The target is a putative endonuclease from Ekhidna: MYYVYILSNYSKTVFYVGMTDDPGRRMYEHKNKIYPGFTEKYNCDLLLYYEEFEGSDQAAHREHQLKRYRKEWKRNLIDSLNPDWKDLTDRFPFEP

The starting antibody Fv, numbered sequentially along each chain, is: VH: QVQLQESGPGLVAPSQSLSITCTVSGFSLTSSSVNWVRQPPGKGLEWLGMIWGEGSTKYNSALKSRLSISKDNSKSQVFLKMNSLHTDDTARYYCARSLAQSLAYWGQGTTLTVSS VL: DIVLTQSPASLSASVGETVTITCRASGNVVDLLAWYQQKQGKSPQLLVYYADTLADGVPSRFSGSGSGTQYSLKINSLQPEDFGSYYCQHSQNWRFTFGGGTKLEIK

A model of the two together, with the target as the first chain:
Amino acid sequence: MYYVYILSNYSKTVFYVGMTDDPGRRMYEHKNKIYPGFTEKYNCDLLLYYEEFEGSDQAAHREHQLKRYRKEWKRNLIDSLNPDWKDLTDRFPFEP
Amino acid sequence: QVQLQESGPGLVAPSQSLSITCTVSGFSLTSSSVNWVRQPPGKGLEWLGMIWGEGSTKYNSALKSRLSISKDNSKSQVFLKMNSLHTDDTARYYCARSLAQSLAYWGQGTTLTVSS
Amino acid sequence: DIVLTQSPASLSASVGETVTITCRASGNVVDLLAWYQQKQGKSPQLLVYYADTLADGVPSRFSGSGSGTQYSLKINSLQPEDFGSYYCQHSQNWRFTFGGGTKLEIK
């Protein structure tokens, strides 16, 4: 199972699109800033949206599409699926 | 191989409660979400609610006061409970596994008739 | 809140024809739209999700398209096994809503 996801910073002004096969571990890594990069630099550790795929090629295609979305279109996706803008991390339990 | 199978009482009197069990195999209830959908005879599909892997739930807002979804992860079972049954609740009841904001894997369904 | 209106409600076509079924949403569903096939007496089966992504094992003669409020399912070169009902579905606030269905009959 593959996931394409959207993170934001606390103020919900910066968005990051990523792809993973293990959202629980990946969110743990983002929240603890384990790897340097965009999400570490801009504090994007709120999971606001995700899409599920059986195939990695399908997920990679969708990730590419979402990365090109304007910020407003990313907000529209979040508003449609997660209108309370809750951090969805707890849907993917992980114990280090 | 992903499988879901519903089992329920078949026939129930009005005002009583429904309890239907969905038994799953080929995936873990701790990492996947399961939905309930019903279909009255000759009519379309109606989503009832879901339970996430971590145990939170979401319900059809029109039915929320009568519905309860729960699960037993160790038995690979999801439960649908519906109170205060009406004859309009007569339908085929399905459980289904979510994928990509859609329902990729369905059980065969079980028929509930609400009749005096 | 969002209502899905499918058209046509019923359709007859011959084997080998190409048909298109439409799904109109009362508001923008942002490509969170799926299509299902249900054969008589059987469970629904997922055909398309995220508007245009084919589910595993679905023949390539099926395709989904659209954006915003207008979505379509196209079936190229109809086969006898394509007879049945077709439903669109969207997800909003983690709630699923289905269209009213389109019954496809093969002449």
């Amino acid at each position: 199972m593959y996931y394409v996801y959207i993170l934001s910073n606390y103020s919900k002004t910066v968005f990051y699109v990523g792809m993973t096969d293990d959202p629980g571990r990946r969110m743990y890594e983002h929240k603890n800033k384990i790897y340097p990069g965009f999400t570490e630099k801009y504090n994007c550790d709120l999971l606001l949206y995700y899409e599920e795929f059986e195939g990695s090629d399908q997920a990679a295609h969708r990730e590419h599409q979402l990365k090109r979305y304007r910020k407003e279109w990313k907000r529209n996706l979040i508003d449609s699926l997660n209108p309370d803008w809750k951090d969805l991390t707890d849907r993917f339990p992980f114990e280090p | 191989q992903v499988q879901l199978q519903e089992s329920g009482p078949g026939l129930v009197a009005p005002s009583q409660s429904l309890s239907i069990t969905c038994t799953v195999s080929g995936f873990s209830l701790t990492s996947s979400s399961v939905n309930w959908v019903r279909q009255p005879p000759g009519k379309g599909l109606e989503w009832l609610g879901m339970i996430w892997g971590e145990g939170s739930t979401k319900y059809n807002s029109a039915l929320k006061s009568r519905l309860s979804i729960s699960k037993d992860n160790s038995k690979s079972q999801v439960f649908l409970k519906m109170n205060s049954l009406h004859t309009d609740d007569t339908a085929r009841y399905y459980c289904a596994r979510s994928l990509a904001q859609s329902l990729a894997y369905w059980g065969q369904g079980t028929t509930l008739t609400v009749s005096s | 809140d969002i209502v899905l209106t499918q058209s046509p409600a019923s359709l007859s076509a011959s084997v080998g024809e190409t048909v298109t079924i439409t799904c109109r949403a009362s508001g923008n569903v942002v490509d969170l739209l799926a299509w299902y096939q249900q054969k008589q007496g059987k469970s629904p089966q997922l055909l398309v999700y995220y508007a245009d992504t084919l589910a595993d094992g679905v023949p390539s003669r099926f395709s989904g398209s659209g954006s915003g409020t207008q979505y379509s399912l196209k079936i190229n070169s109809l086969q006898p096994e394509d007879f049945g009902s077709y439903y669109c579905q969207h997800s909003q606030n983690w709630r699923f809503t289905f269209g009213g269905g389109t019954k496809l009959e093969i002449k």

All structures and binding effects here are computed predictions, and none has been measured in an experiment.

What happens to the starting design, our first template, with heavy W52Y + light Y49V? Predicted binding is weaker. In the template, heavy Trp52 in CDR-H2 rests against target Arg91, while light Tyr49, in the framework, touches target Phe53 and hydrogen-bonds to Gln58. Tyrosine offers a smaller ring than tryptophan, and valine cannot make that side-chain bond. The variant has no dependable pose, and either mutation could be responsible.

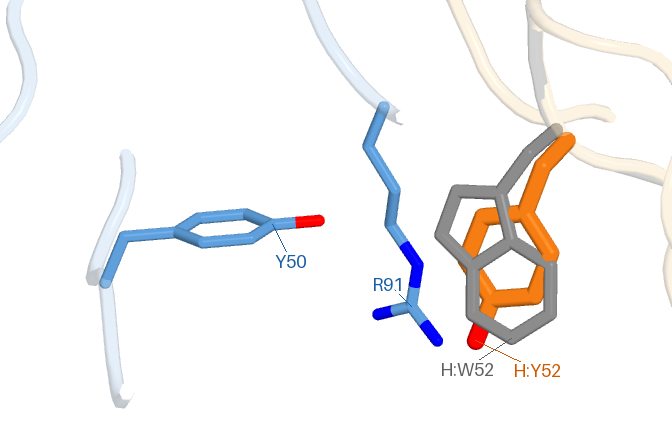
Heavy W52Y is laid onto the earlier pose near target Tyr50 and Arg91, with the old side chain gray, the new one orange and target residues blue. Throughout, dashed lines are the polar contacts of just the one model drawn; a bond that most other predictions lack is treated as absent in the text.

How does light L32Y fare? Predicted affinity is much lower. Light Leu32 in CDR-L1 makes a hydrophobic contact with target Leu81. A rigid phenol ring may not fit that space, though the model cannot place the variant well enough to tell.

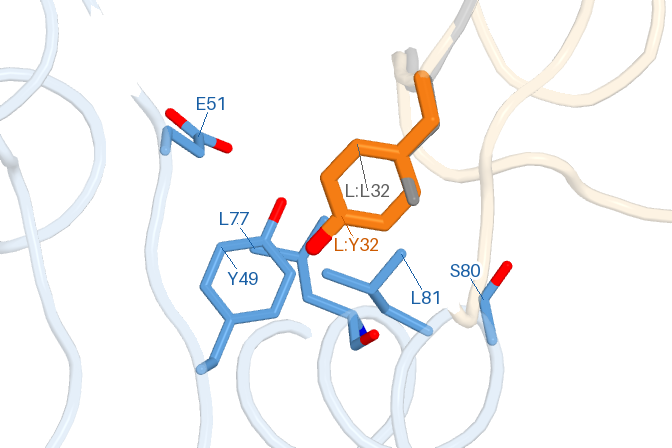
Light L32Y is overlaid on the earlier pose beside target Leu77, Ser80 and Leu81.

What about its neighbor, with light D31Y? The result is a large predicted loss. Light Asp31 has no consistent contact with the target, and the tyrosine design has no reliable pose, so contacts offer no explanation.

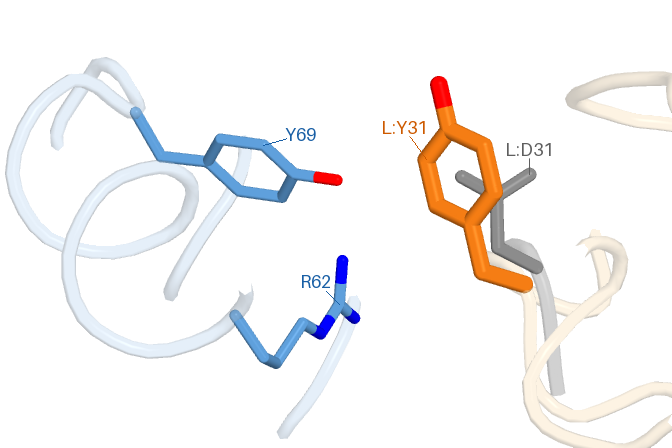
Light D31Y is superposed on the earlier pose with target Arg62 and Tyr69.

What does heavy E54D + light W94Y do? Predicted binding is greatly reduced. Heavy Glu54 in CDR-H2 lies against target Asp90, Arg91 and Pro93. Light Trp94 in CDR-L3 nestles among target Tyr50, Leu81, Leu88 and Arg91 and hydrogen-bonds to the Leu81 backbone. Both mutations keep the chemical class but shrink the side chain, so lost reach is a plausible cause, although the new pose is uncertain.

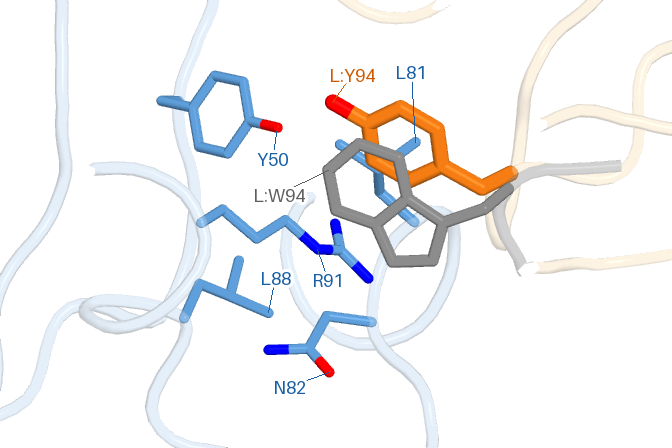
Light W94Y is laid onto the earlier pose among target Tyr50, Leu81, Leu88 and Arg91.

Where does heavy E54H + heavy Y105I lead? Predicted binding is far weaker. Histidine removes the negative charge next to target Arg91. Isoleucine replaces heavy Tyr105 in CDR-H3, which touches target Glu54 and hydrogen-bonds to it, and has no hydroxyl to continue that bond. No trustworthy pose emerges, and the two effects cannot be separated.

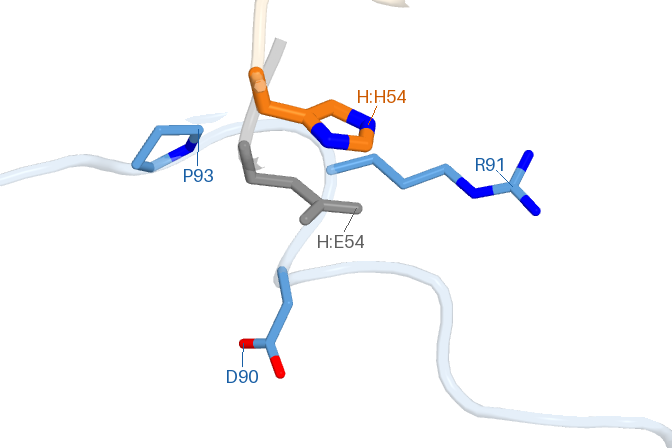
Heavy E54H is shown with target Asp90, Arg91 and Pro93.

How does the interface respond to heavy L99K? The mutation is expected to reduce affinity sharply. Heavy Leu99 in CDR-H3 sits against target Met1, Glu52, Phe53 and Glu54. The glutamates might seem to invite a lysine, but the design loses any well-defined pose. The site probably needs leucine's branched, nonpolar shape more than an opposite charge.

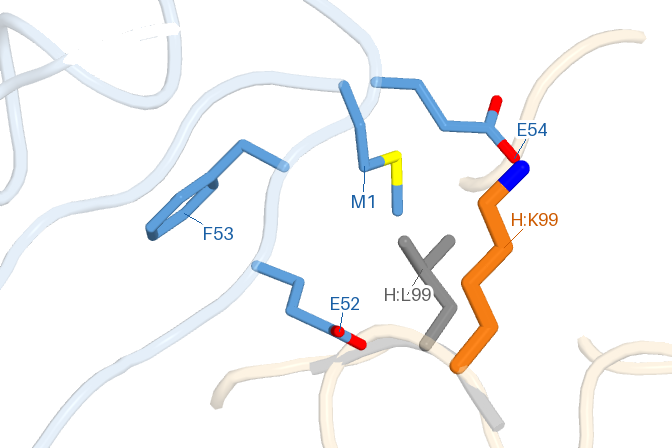
Heavy L99K appears with target Met1, Glu52, Phe53 and Glu54.

And one position along, with heavy A100R? Predicted binding is stronger, and this design becomes the template. Heavy Ala100 offers just a backbone hydrogen bond to target Glu52. Arginine bonds backbone to backbone with that strand residue and also leans on target Phe53. No salt bridge appears, which suggests that its length matters more than its charge.

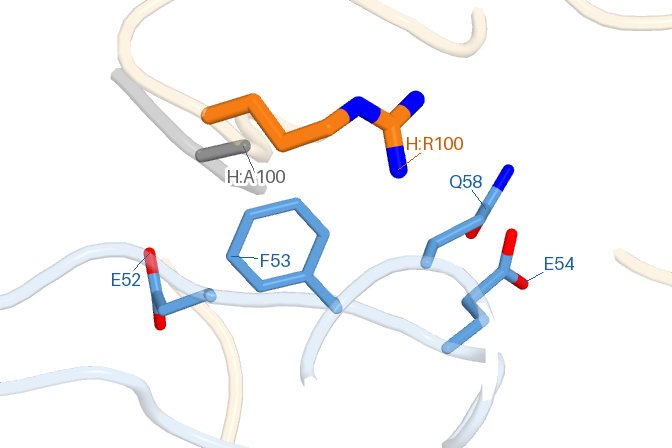
Heavy A100R is drawn with target Glu52, Phe53, Glu54 and Gln58.

What follows from heavy R100M + heavy A104S? Predicted affinity is higher, and both mutations pass into the template. Heavy Met100 keeps arginine's backbone bond to target Glu52 and its contact with Phe53, consistent with a long side chain sufficing without a charge. Heavy position 104, also in CDR-H3, has no lasting target contact as alanine or serine. These unchanged contacts do not explain the gain, and neither mutation can take the credit alone.

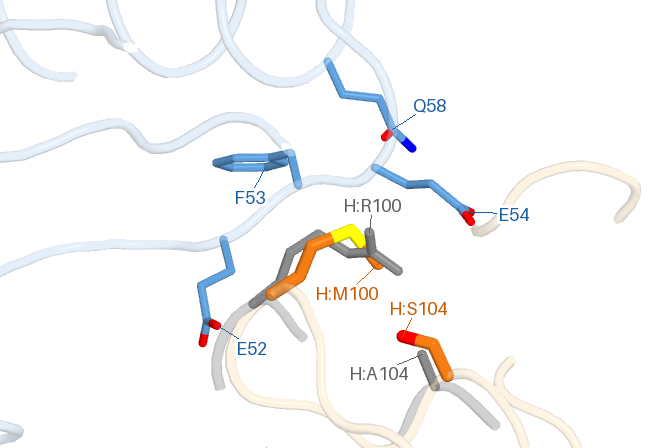
Heavy R100M + heavy A104S is shown with target Glu52, Phe53, Glu54 and Gln58.

What is the effect of heavy M100T + light Y50V? Predicted binding is reduced. Threonine adds hydrogen bonds to target Glu52 and touches target Tyr50, Glu51 and Leu81, but gives up Phe53. In CDR-L2, light Tyr50 covers target Glu51, Phe53 and Arg62, whereas valine reaches only Arg62. Both positions thus let go of Phe53, and although light Tyr49 picks it up, the new contacts apparently do not compensate.

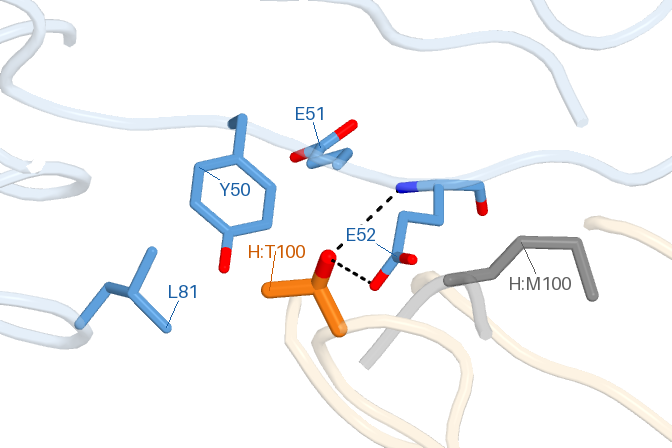
Heavy M100T is shown with target Tyr50, Glu51, Glu52 and Leu81, the old binder laid onto the new pose.

How does heavy S32D + heavy W52Y compare with the template? It brings a large predicted loss. Heavy Ser32 in CDR-H1 only grazes target Met1, and aspartate makes no stable contact. Heavy Tyr52 still touches target Arg91 and now hydrogen-bonds to it, but lacks the bond to target Tyr50 that tryptophan makes in this template. The binder shifts, heavy Glu54 leaves target Arg91 and Pro93, and heavy Ser31 loses its backbone bond to target Tyr3. Both designs carrying W52Y fare worse, though neither isolates it.

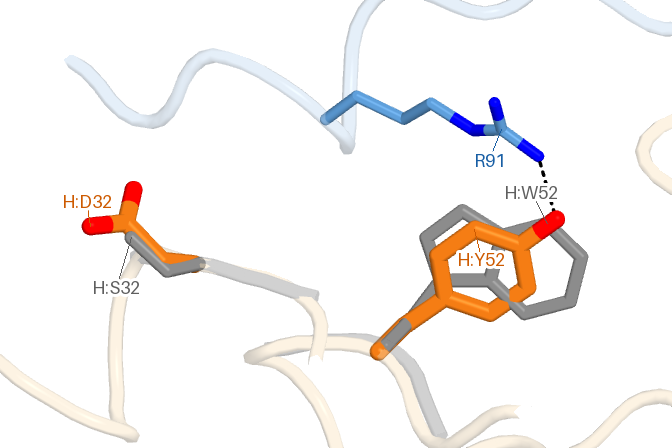
Heavy S32D + heavy W52Y is shown near target Arg91, with the old binder superposed on the new pose.

What comes of light Q92L + light W94N in CDR-L3? Predicted affinity is lower. Leucine touches target Ser80 as glutamine does. Asparagine hydrogen-bonds to the Ser80 backbone but abandons tryptophan's contacts with target Tyr50, Leu81, Asn82 and Leu88. The pose moves, making new contacts elsewhere while heavy Trp52 and Ser31 lose theirs. A small polar residue likely cannot fill this largely hydrophobic patch, though Q92L may contribute.

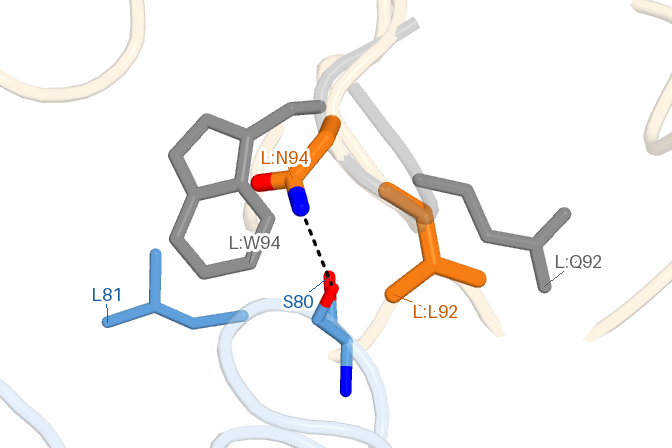
Light Q92L + light W94N appears with target Ser80 and Leu81, the old binder overlaid on the new pose.

What does light Q92Y do by itself? Predicted binding is much weaker. Tyrosine retains glutamine's contact with target Ser80, and light Leu32 and Trp94 gain interactions with target Leu81. However, heavy Trp52 loses target Tyr50 and Arg91, and heavy Ser31 loses target Tyr3. Accommodating the ring seems to come at the heavy chain's expense.

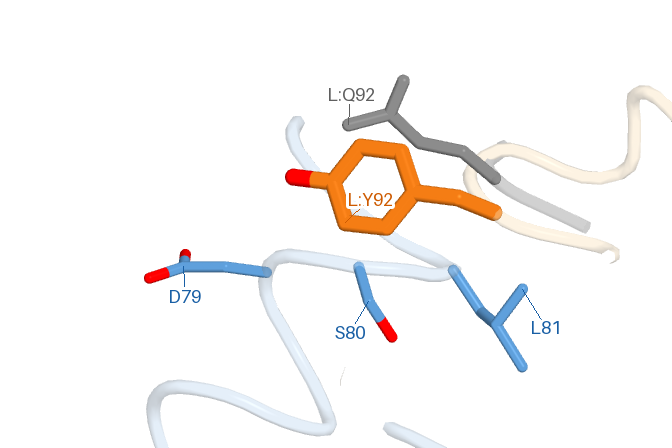
Light Q92Y is drawn beside target Asp79, Ser80 and Leu81.

How does light D56N + light W94L turn out? The pair is expected to reduce affinity substantially. Light Asp56 in CDR-L2 only brushes target Gln58, while asparagine touches target Glu54 and forms a backbone hydrogen bond to it. Leucine keeps only target Leu81 from tryptophan's patch. The binder shifts, and heavy Trp52 and Ser31 again disengage. Hydrophobicity alone may be insufficient at light position 94, although every replacement there comes with another mutation.

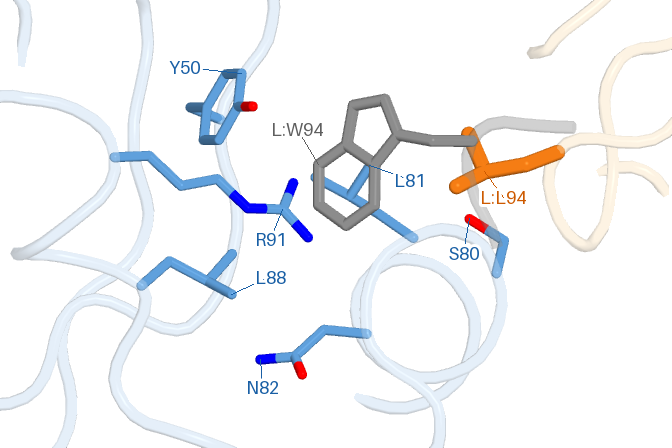
Light W94L is shown among target Tyr50, Ser80, Leu81, Asn82, Leu88 and Arg91.

What changes with light Y50F? Predicted binding is improved, and this design becomes the template. Phenylalanine keeps tyrosine's contacts with target Glu51, Phe53 and Arg62, and heavy Gln101 gains a hydrogen bond to the backbone of target Tyr50. Together with the valine design, this suggests that the ring does the useful work, while dropping the hydroxyl may let neighbors settle better.

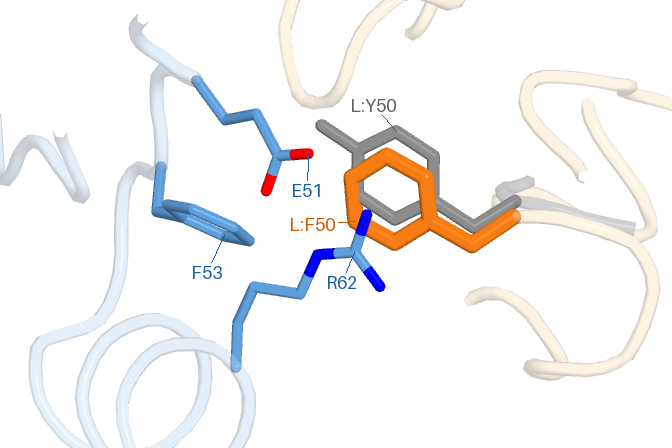
Light Y50F is shown against target Glu51, Phe53 and Arg62.

What does heavy W52E make of the nearby arginine? Predicted affinity is far lower. Glutamate touches target Arg91 and forms a salt bridge with it, but tryptophan's hydrogen bond to target Tyr50 is gone, and heavy Lys58 now lies close to the like-charged Arg91. The ion pair appears a poor substitute for the broad indole ring and its hydrogen-bond donor.

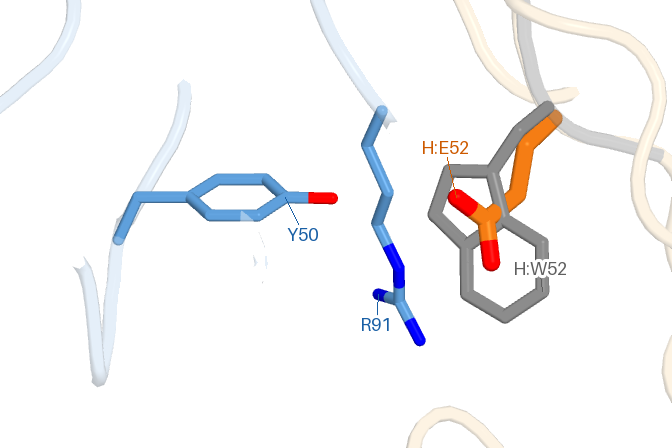
Heavy W52E is drawn with target Tyr50 and Arg91.

What happens with light L32P? Predicted binding falls steeply. In this template, light Leu32 lies against Leu77 on a target helix. Proline has less reach and constrains the backbone, so it may distort CDR-L1, but the pose is too uncertain to show this. With both tyrosine and proline faring poorly, the site seems to suit leucine's size and flexibility.

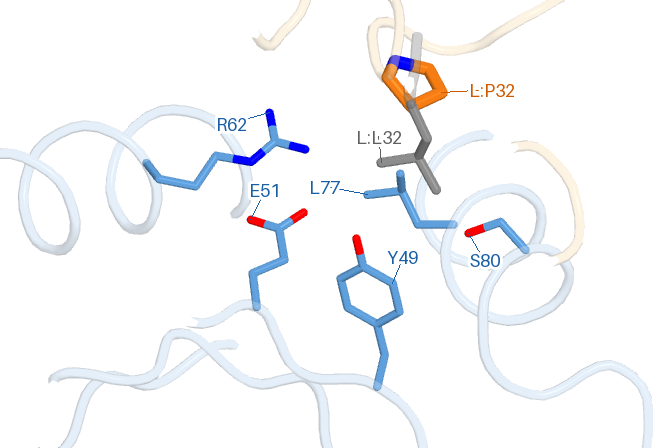
Light L32P appears with target Tyr49, Glu51, Arg62, Leu77 and Ser80.

The best design overall carries heavy A100M + heavy A104S + light Y50F. Its predicted binding is far stronger than the starting design's, and its interface is modelled with confidence: VH: QVQLQESGPGLVAPSQSLSITCTVSGFSLTSSSVNWVRQPPGKGLEWLGMIWGEGSTKYNSALKSRLSISKDNSKSQVFLKMNSLHTDDTARYYCARSLMQSLSYWGQGTTLTVSS VL: DIVLTQSPASLSASVGETVTITCRASGNVVDLLAWYQQKQGKSPQLLVYFADTLADGVPSRFSGSGSGTQYSLKINSLQPEDFGSYYCQHSQNWRFTFGGGTKLEIK

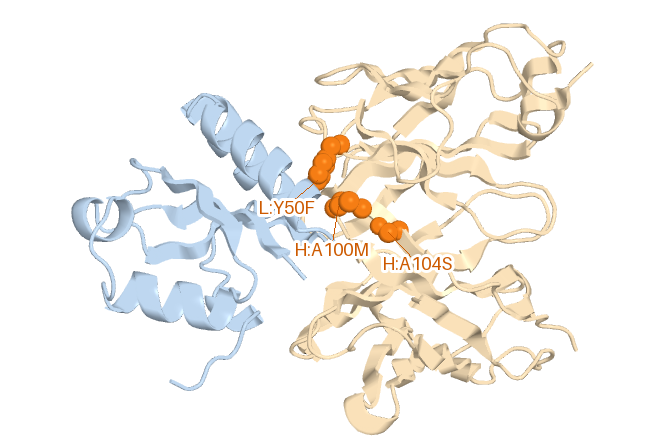
The whole final complex shows the target in pale blue, the binder in pale orange and the side chains that differ from the start as orange spheres.

What, then, does this target want from a binder? Around its strand residues Glu51 to Phe53, the predictions favor leucine at heavy 99, a long side chain such as methionine at heavy 100 with its backbone bonded to target Glu52, and phenylalanine at light 50. Around target Tyr50, Leu81 and Arg91, they favor tryptophan at heavy 52 and, on evidence from paired mutations, at light 94. Leucine suits light 32 against target Leu77, and glutamine suits light 92 beside target Ser80. Heavy Glu54, heavy Tyr105 and light Tyr49 also seem worth keeping, though none is tested alone.

The predictions argue against shrinking the tryptophans, placing tyrosine at light 31, 32 or 92, or putting proline at light 32. They also discourage trading a well-fitted hydrophobic side chain for a charge simply because the opposite charge lies nearby. A new hydrogen bond or salt bridge seems to count for little if it costs the packing already there.